# An antibody Fv against a Micromonospora Rho N-terminal-like domain protein

An arginine at the end of a loop, just before a helix, was the most distinctive residue of this site, touched by both antibody chains at once. The target was a Rho termination factor-like N-terminal domain-containing protein from Micromonospora.

Target sequence: MNGRDATADAVDRLATMASRAEGTAYLSPWPLRDLRELAAELGLRGVGALRKAELVERLVEHTIGYRLTSTALRRR

Starting Fv: VH: QITLKESGPTLVKPTQTLTLTCTFSGFSLSTTPGNDSWIRQPPGKALEWLASILLDDKKSYNPSLKSRLTVTKDTSKNQVVLTMTNMDPVDTATYYCARALDEDEEYWGQGTLVTVSS VL: DIQMTQSPSSLSTSVGDRVTITCRASQDIDEWFAWYQQKPGKAPKLLIYDADNLKSGVASRFSGSGSGTDFTFTISSLQPEDVATYFCQQLYSDPLTFGQGTKLEIK

Structure prediction before any mutation:
Amino acid sequence: MNGRDATADAVDRLATMASRAEGTAYLSPWPLRDLRELAAELGLRGVGALRKAELVERLVEHTIGYRLTSTALRRR
Amino acid sequence: QITLKESGPTLVKPTQTLTLTCTFSGFSLSTTPGNDSWIRQPPGKALEWLASILLDDKKSYNPSLKSRLTVTKDTSKNQVVLTMTNMDPVDTATYYCARALDEDEEYWGQGTLVTVSS
Amino acid sequence: DIQMTQSPSSLSTSVGDRVTITCRASQDIDEWFAWYQQKPGKAPKLLIYDADNLKSGVASRFSGSGSGTDFTFTISSLQPEDVATYFCQQLYSDPLTFGQGTKLEIK
């Protein structure tokens, strides 16, 4: 199973991760084509000029970081 | 529609500080994220990346030049500014600004030749 | 730093010929790679992104291939307007680096 199935599995996996470091370790070995496909599936725009580390960081922030921030009640 | 224009001095003396401004037209820096870069090309030589202001406004510098470079973004003027200290004749080059919005959407200025000479 | 080494440095060939230019990265960069065209006095023009994707509006005679360390740029049938210098670039990590260029001329 390639392409769309791998992306859907990744979205599910990222949704359950507890830390940004876990997400980074998961995505860092991914090839560019899969990272771009994941970005497109998640609706990320304007990421095409990012280097690998930046793109991985942005994907982690969009998935895990957003959830961690959204559940943190200290931002009043 | 989107255009970039470099402006600044074309002749600089050794040891002076160069300030170059990239002015964007056709969109607003405050509402359109993208990666903005400065790249130079000495006459007849390869392109050399200098610095970028990244999508999240983090800055990245060529480590060989980092102590001499500063980039800033002024969204109120729709500009990105490069400052390069302690200019030397080897810094003579055409300086470009460029903006990347996506993997296939990239805009370059026309470039400005900066000559460093006594 | 990732070095990008182009071959050849210059190339002279005939209209209608197939042109091949290669670029080698000093480490595995996957497909974080682009090809540019530059004519004298002009800014570089992006032709190919992600190693093998043709930018919109670029003629279909241009193509790219490769992944990892070895990349190839091809013009299937050289046209007079293709006289230019061609550069490769890696976008894997900072500092972003470019090849030294290949000057393409017509015999």

Numbering runs sequentially along each chain, and antibody residues are marked heavy or light. The arginine, target R51, closed a glycine-containing loop that began at R45, flanked by helices bearing R33, R36, K52 and R58. All structures and binding changes were computed, not measured, and reflect how a structure prediction model rated each interface. Each design was compared with the parent sequence, meaning the best one up to that point.

## 1. Light D94E

Light D94, in CDR-L3, lay against target R51 and formed a salt bridge with it. The glutamate design ranked far worse than the parent sequence and was dropped. It yielded no reliable pose. Since the charge was unchanged, the extra methylene probably spoiled the geometry of the pair.

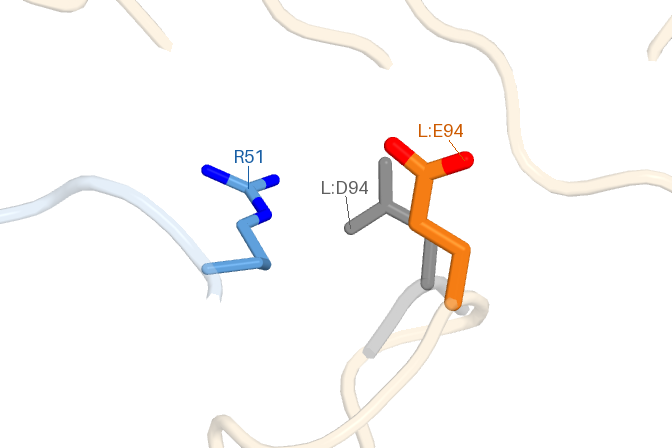
Light D94E laid onto the parent pose beside target R51, with the old side chain gray, the new one orange and the target blue. Throughout, dashed lines are the polar contacts of just the one model drawn; the text goes by what most predictions agree on, which may be fewer bonds.

## 2. Heavy L101V

Heavy L101, in CDR-H3, only grazed target G46 and V47. Valine was predicted to strengthen binding, and this design became the parent sequence. It brushed the same residues just as lightly, so the contacts did not explain the gain. A β-branched side chain may have suited the conformation of CDR-H3.

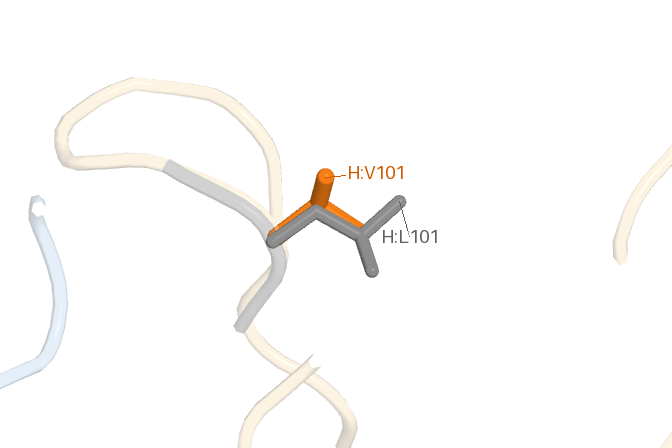
Heavy L101V, with no target residue near enough to be drawn.

## 3. Heavy N35G

In CDR-H1, heavy N35 rested on target A49 and hydrogen-bonded to its backbone. The glycine replacement scored above the parent sequence and was carried forward. Glycine itself hardly reached target G46 and A49, but heavy P33 now met target R45 and G46, and heavy L54 met A49. Removing the side chain apparently let its neighbors settle closer, outweighing the lost hydrogen bond.

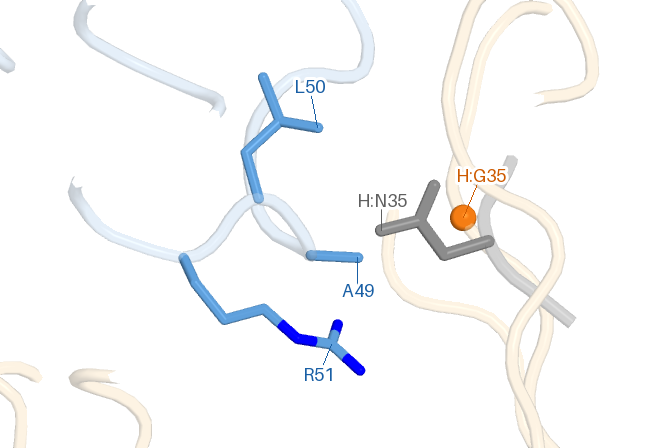
Heavy N35G with target A49, L50 and R51.

## 4. Heavy L55Y

Heavy L55, in CDR-H2, nestled against target G46, V47, L50 and R58. With tyrosine the design ranked about the same, and leucine stayed. The ring found no consistent contact, while heavy P33 lost its packing on target R45 and G46, and heavy L54 its packing on A49. Why those losses cost so little was unclear.

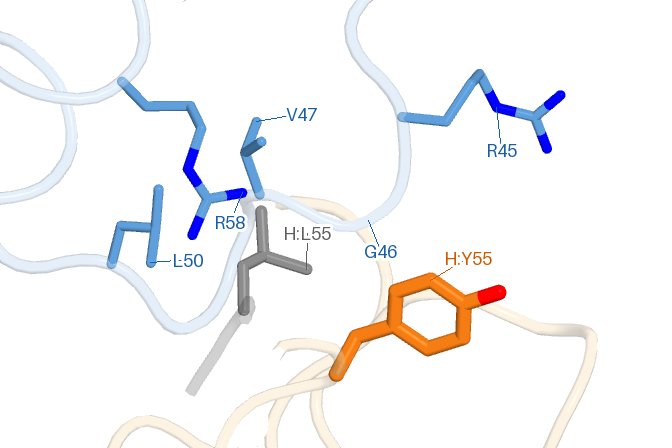
Heavy L55Y with target R45, G46, V47, L50 and R58.

## 5. Light S93D

Light S93, in CDR-L3, made only glancing contact with target R51. Aspartate was predicted to weaken binding greatly and was not kept. The model could not place this Fv with confidence. Although an acid near an arginine looks attractive, a second carboxylate beside light D94 may have distorted the loop presenting it.

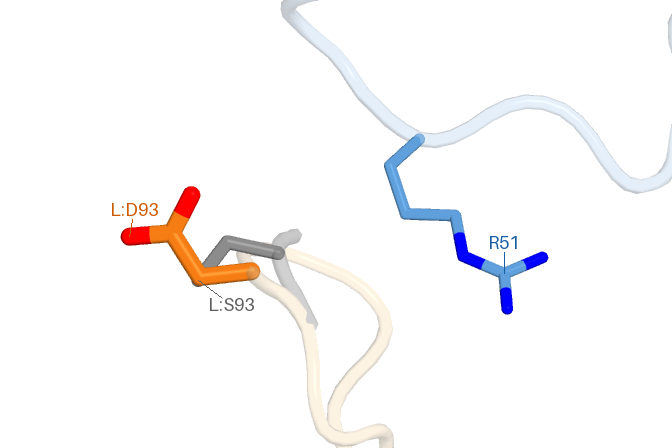
Light S93D superposed on the parent pose near target R51.

## 6. Heavy D102S

Heavy D102, in CDR-H3, skimmed the target loop from R45 to G48. Serine scored far below the parent sequence, so aspartate remained. No dependable pose emerged, and such light contacts hardly accounted for the loss. The negative charge may have helped draw CDR-H3 toward target R45.

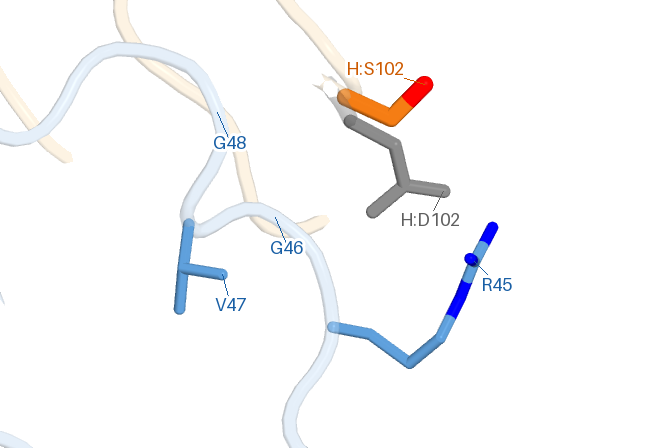
Heavy D102S laid onto the parent pose beside target R45, G46, V47 and G48.

## 7. Light Y92Q

Light Y92, in CDR-L3, packed against target K52, and their backbones shared a hydrogen bond. The glutamine design ranked far worse and was set aside. The hydrogen bond survived but the packing did not, suggesting that the broad aromatic face against the lysine was what mattered.

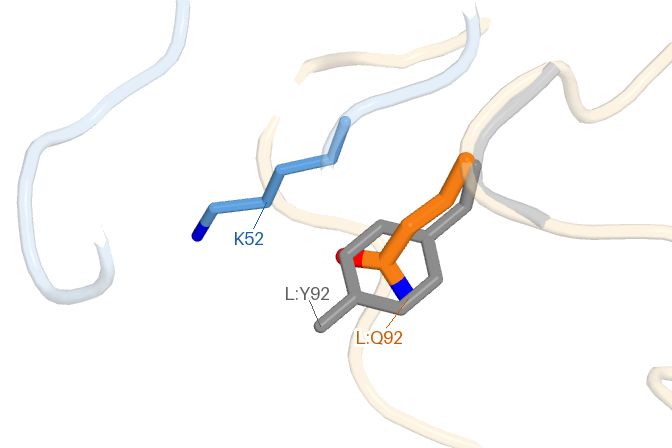
Light Y92Q beside target K52.

## 8. Heavy G34T

Heavy G34, in CDR-H1, lay just within reach of target G46. Threonine brought a large predicted weakening of binding, and glycine was retained. The new side chain held no steady contact, and the packing of heavy P33 on target R45 and G46 disappeared, as did that of heavy L54 on A49. A side chain here probably reshaped CDR-H1 or held it off the target.

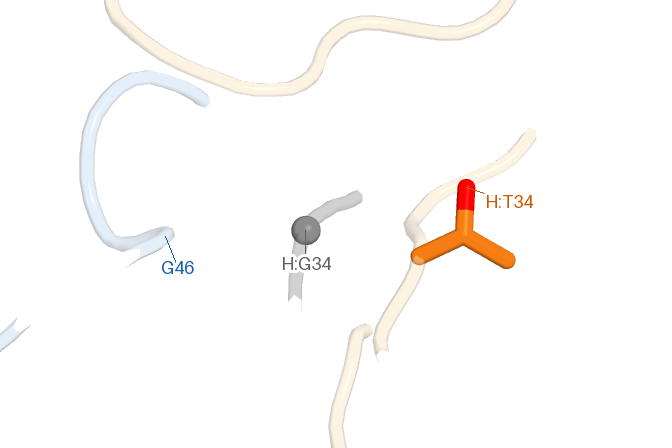
Heavy G34T beside target G46.

## 9. Light D94Q

Light D94 still paired with target R51, though it also sat near the like-charged target E54. Neutral glutamine scored far below the parent sequence and was discarded. It gave no trustworthy pose, so any relief of repulsion seemed insufficient. Taken with glutamate, this suggested a need for a short side chain, most likely a charged one.

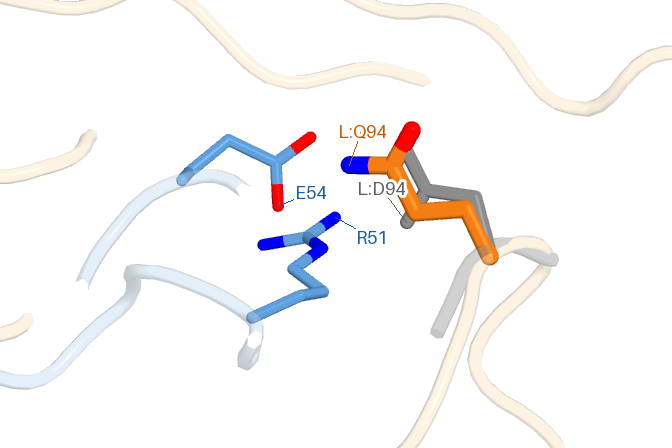
Light D94Q placed on the parent pose with target R51 and E54.

## 10. Light D50A

In CDR-L2, light D50 touched target L32 and formed a salt bridge with R36. Alanine ranked worse, leaving the parent sequence unchanged. Its methyl group only brushed those residues, and the missing salt bridge was the likely cost.

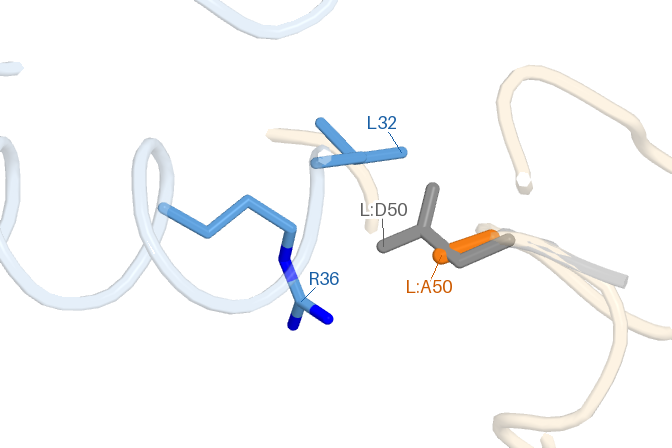
Light D50A with target L32 and R36.

## 11. Heavy A100N

Heavy A100, in CDR-H3, sat against target A49. Asparagine left predicted binding essentially unchanged and was not adopted. It rested on the same alanine, so there appeared to be room for an amide but nothing to gain from it.

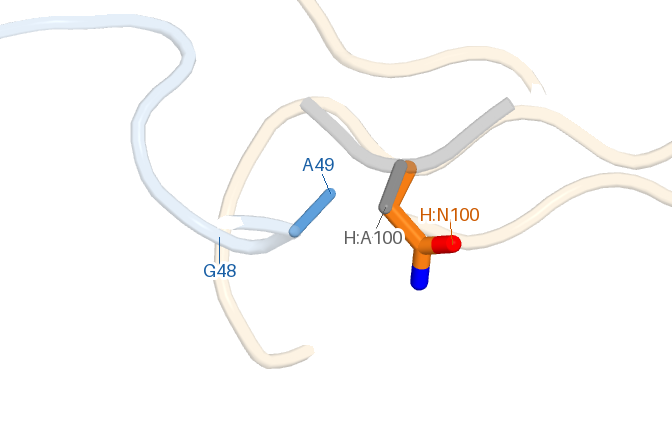
Heavy A100N with target G48 and A49.

## 12. Light D30S

Light D30, in CDR-L1, leaned on target P31 and hydrogen-bonded to the backbone of L32. The serine design fell far below the parent sequence in the ranking and went no further. Its placement on the target was uncertain. A carboxylate suits the exposed backbone amides at the start of a helix, and the shorter, neutral serine probably could not fill that role.

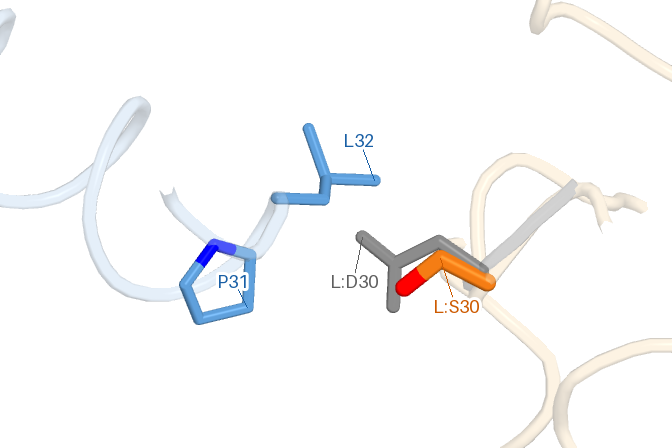
Light D30S overlaid on the parent pose beside target P31 and L32.

## 13. Heavy E103P

Heavy E103, in CDR-H3, lay against target R36 without forming a salt bridge. Proline ranked better and entered the parent sequence. Its ring kept the contact with R36 and also packed against target G48. A snug fit and a stiffer CDR-H3 were plausibly worth more than the charge.

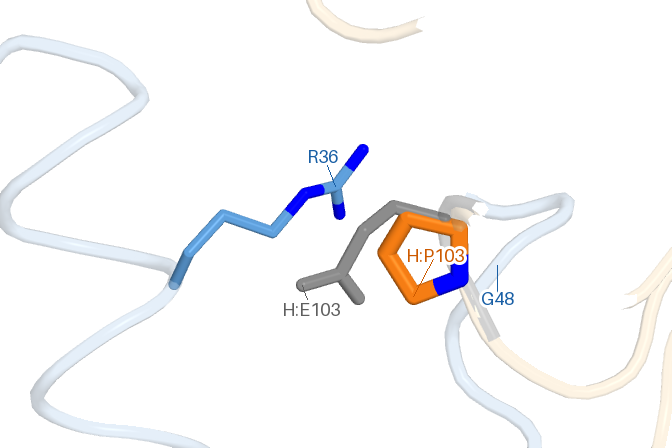
Heavy E103P with target R36 and G48.

## 14. Light Y92V

Light Y92 still held target K52 through both packing and a backbone hydrogen bond. Valine was predicted to weaken binding sharply, so tyrosine stayed. As with glutamine, only the backbone bond remained. A small hydrophobic group seemed no better a substitute for the ring than a polar one.

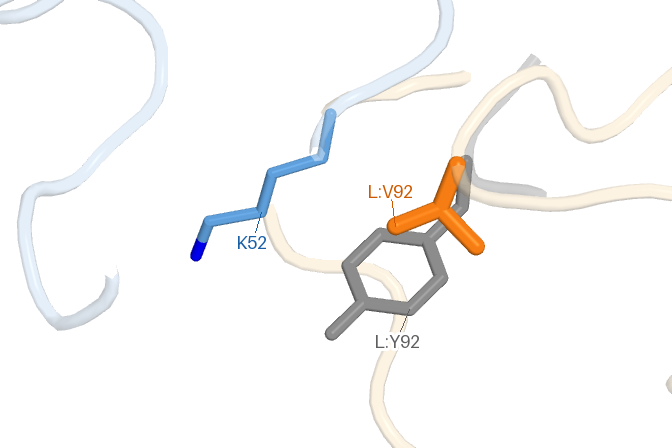
Light Y92V beside target K52.

## 15. Heavy G34Q

Heavy G34 remained in faint contact with target G46. The glutamine replacement scored below the parent sequence and was not taken up. It made no lasting contact, while heavy P33 lost its packing on target R45, and heavy L55 on G46 and V47. As with threonine, added bulk seemed to unseat the neighbors.

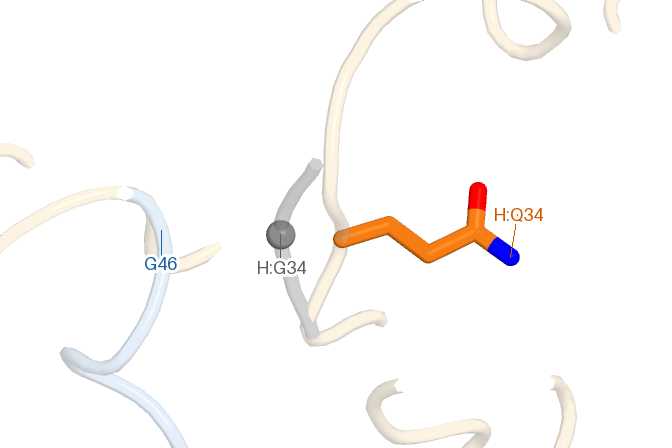
Heavy G34Q beside target G46.

## The best design and what the target wants

The best design was design 13, which combined heavy N35G, L101V and E103P and ranked far better than the start.

Final Fv: VH: QITLKESGPTLVKPTQTLTLTCTFSGFSLSTTPGGDSWIRQPPGKALEWLASILLDDKKSYNPSLKSRLTVTKDTSKNQVVLTMTNMDPVDTATYYCARAVDPDEEYWGQGTLVTVSS VL: DIQMTQSPSSLSTSVGDRVTITCRASQDIDEWFAWYQQKPGKAPKLLIYDADNLKSGVASRFSGSGSGTDFTFTISSLQPEDVATYFCQQLYSDPLTFGQGTKLEIK

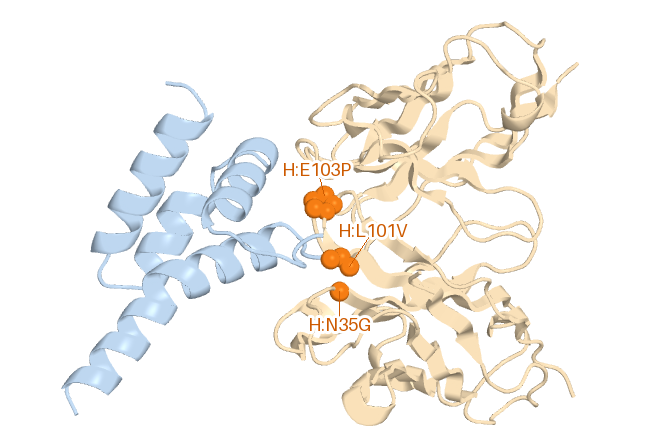
The final complex, with the target pale blue, the Fv pale orange and the side chains that differ from the start as orange spheres.

Its interface was confidently predicted. The backbone of heavy V101 hydrogen-bonded to that of target G46 through G48, and heavy D102 and E105 formed salt bridges with R45. In CDR-H2, heavy L54 and L55 covered target L50 and its surroundings, while heavy D56 and K58 paired with target R58 and E54, respectively. Light W32 lay among target L32, R51, K52 and L55, though it was never varied.

The predictions favored aspartates placed precisely against this basic surface: light D94 at target R51, light D50 at R36, heavy D102 at R45, and light D30 at the L32 backbone. They also favored an aromatic ring at light 92 against target K52. Facing the target loop, they preferred compact residues, with glycine at heavy 34 and 35, valine at heavy 101 and proline at heavy 103. Heavy 55 and 100 each tolerated the one replacement tried. They disfavored neutralizing those aspartates, lengthening light D94, adding an acid at light 93, removing the ring at light 92, or putting a side chain on heavy 34.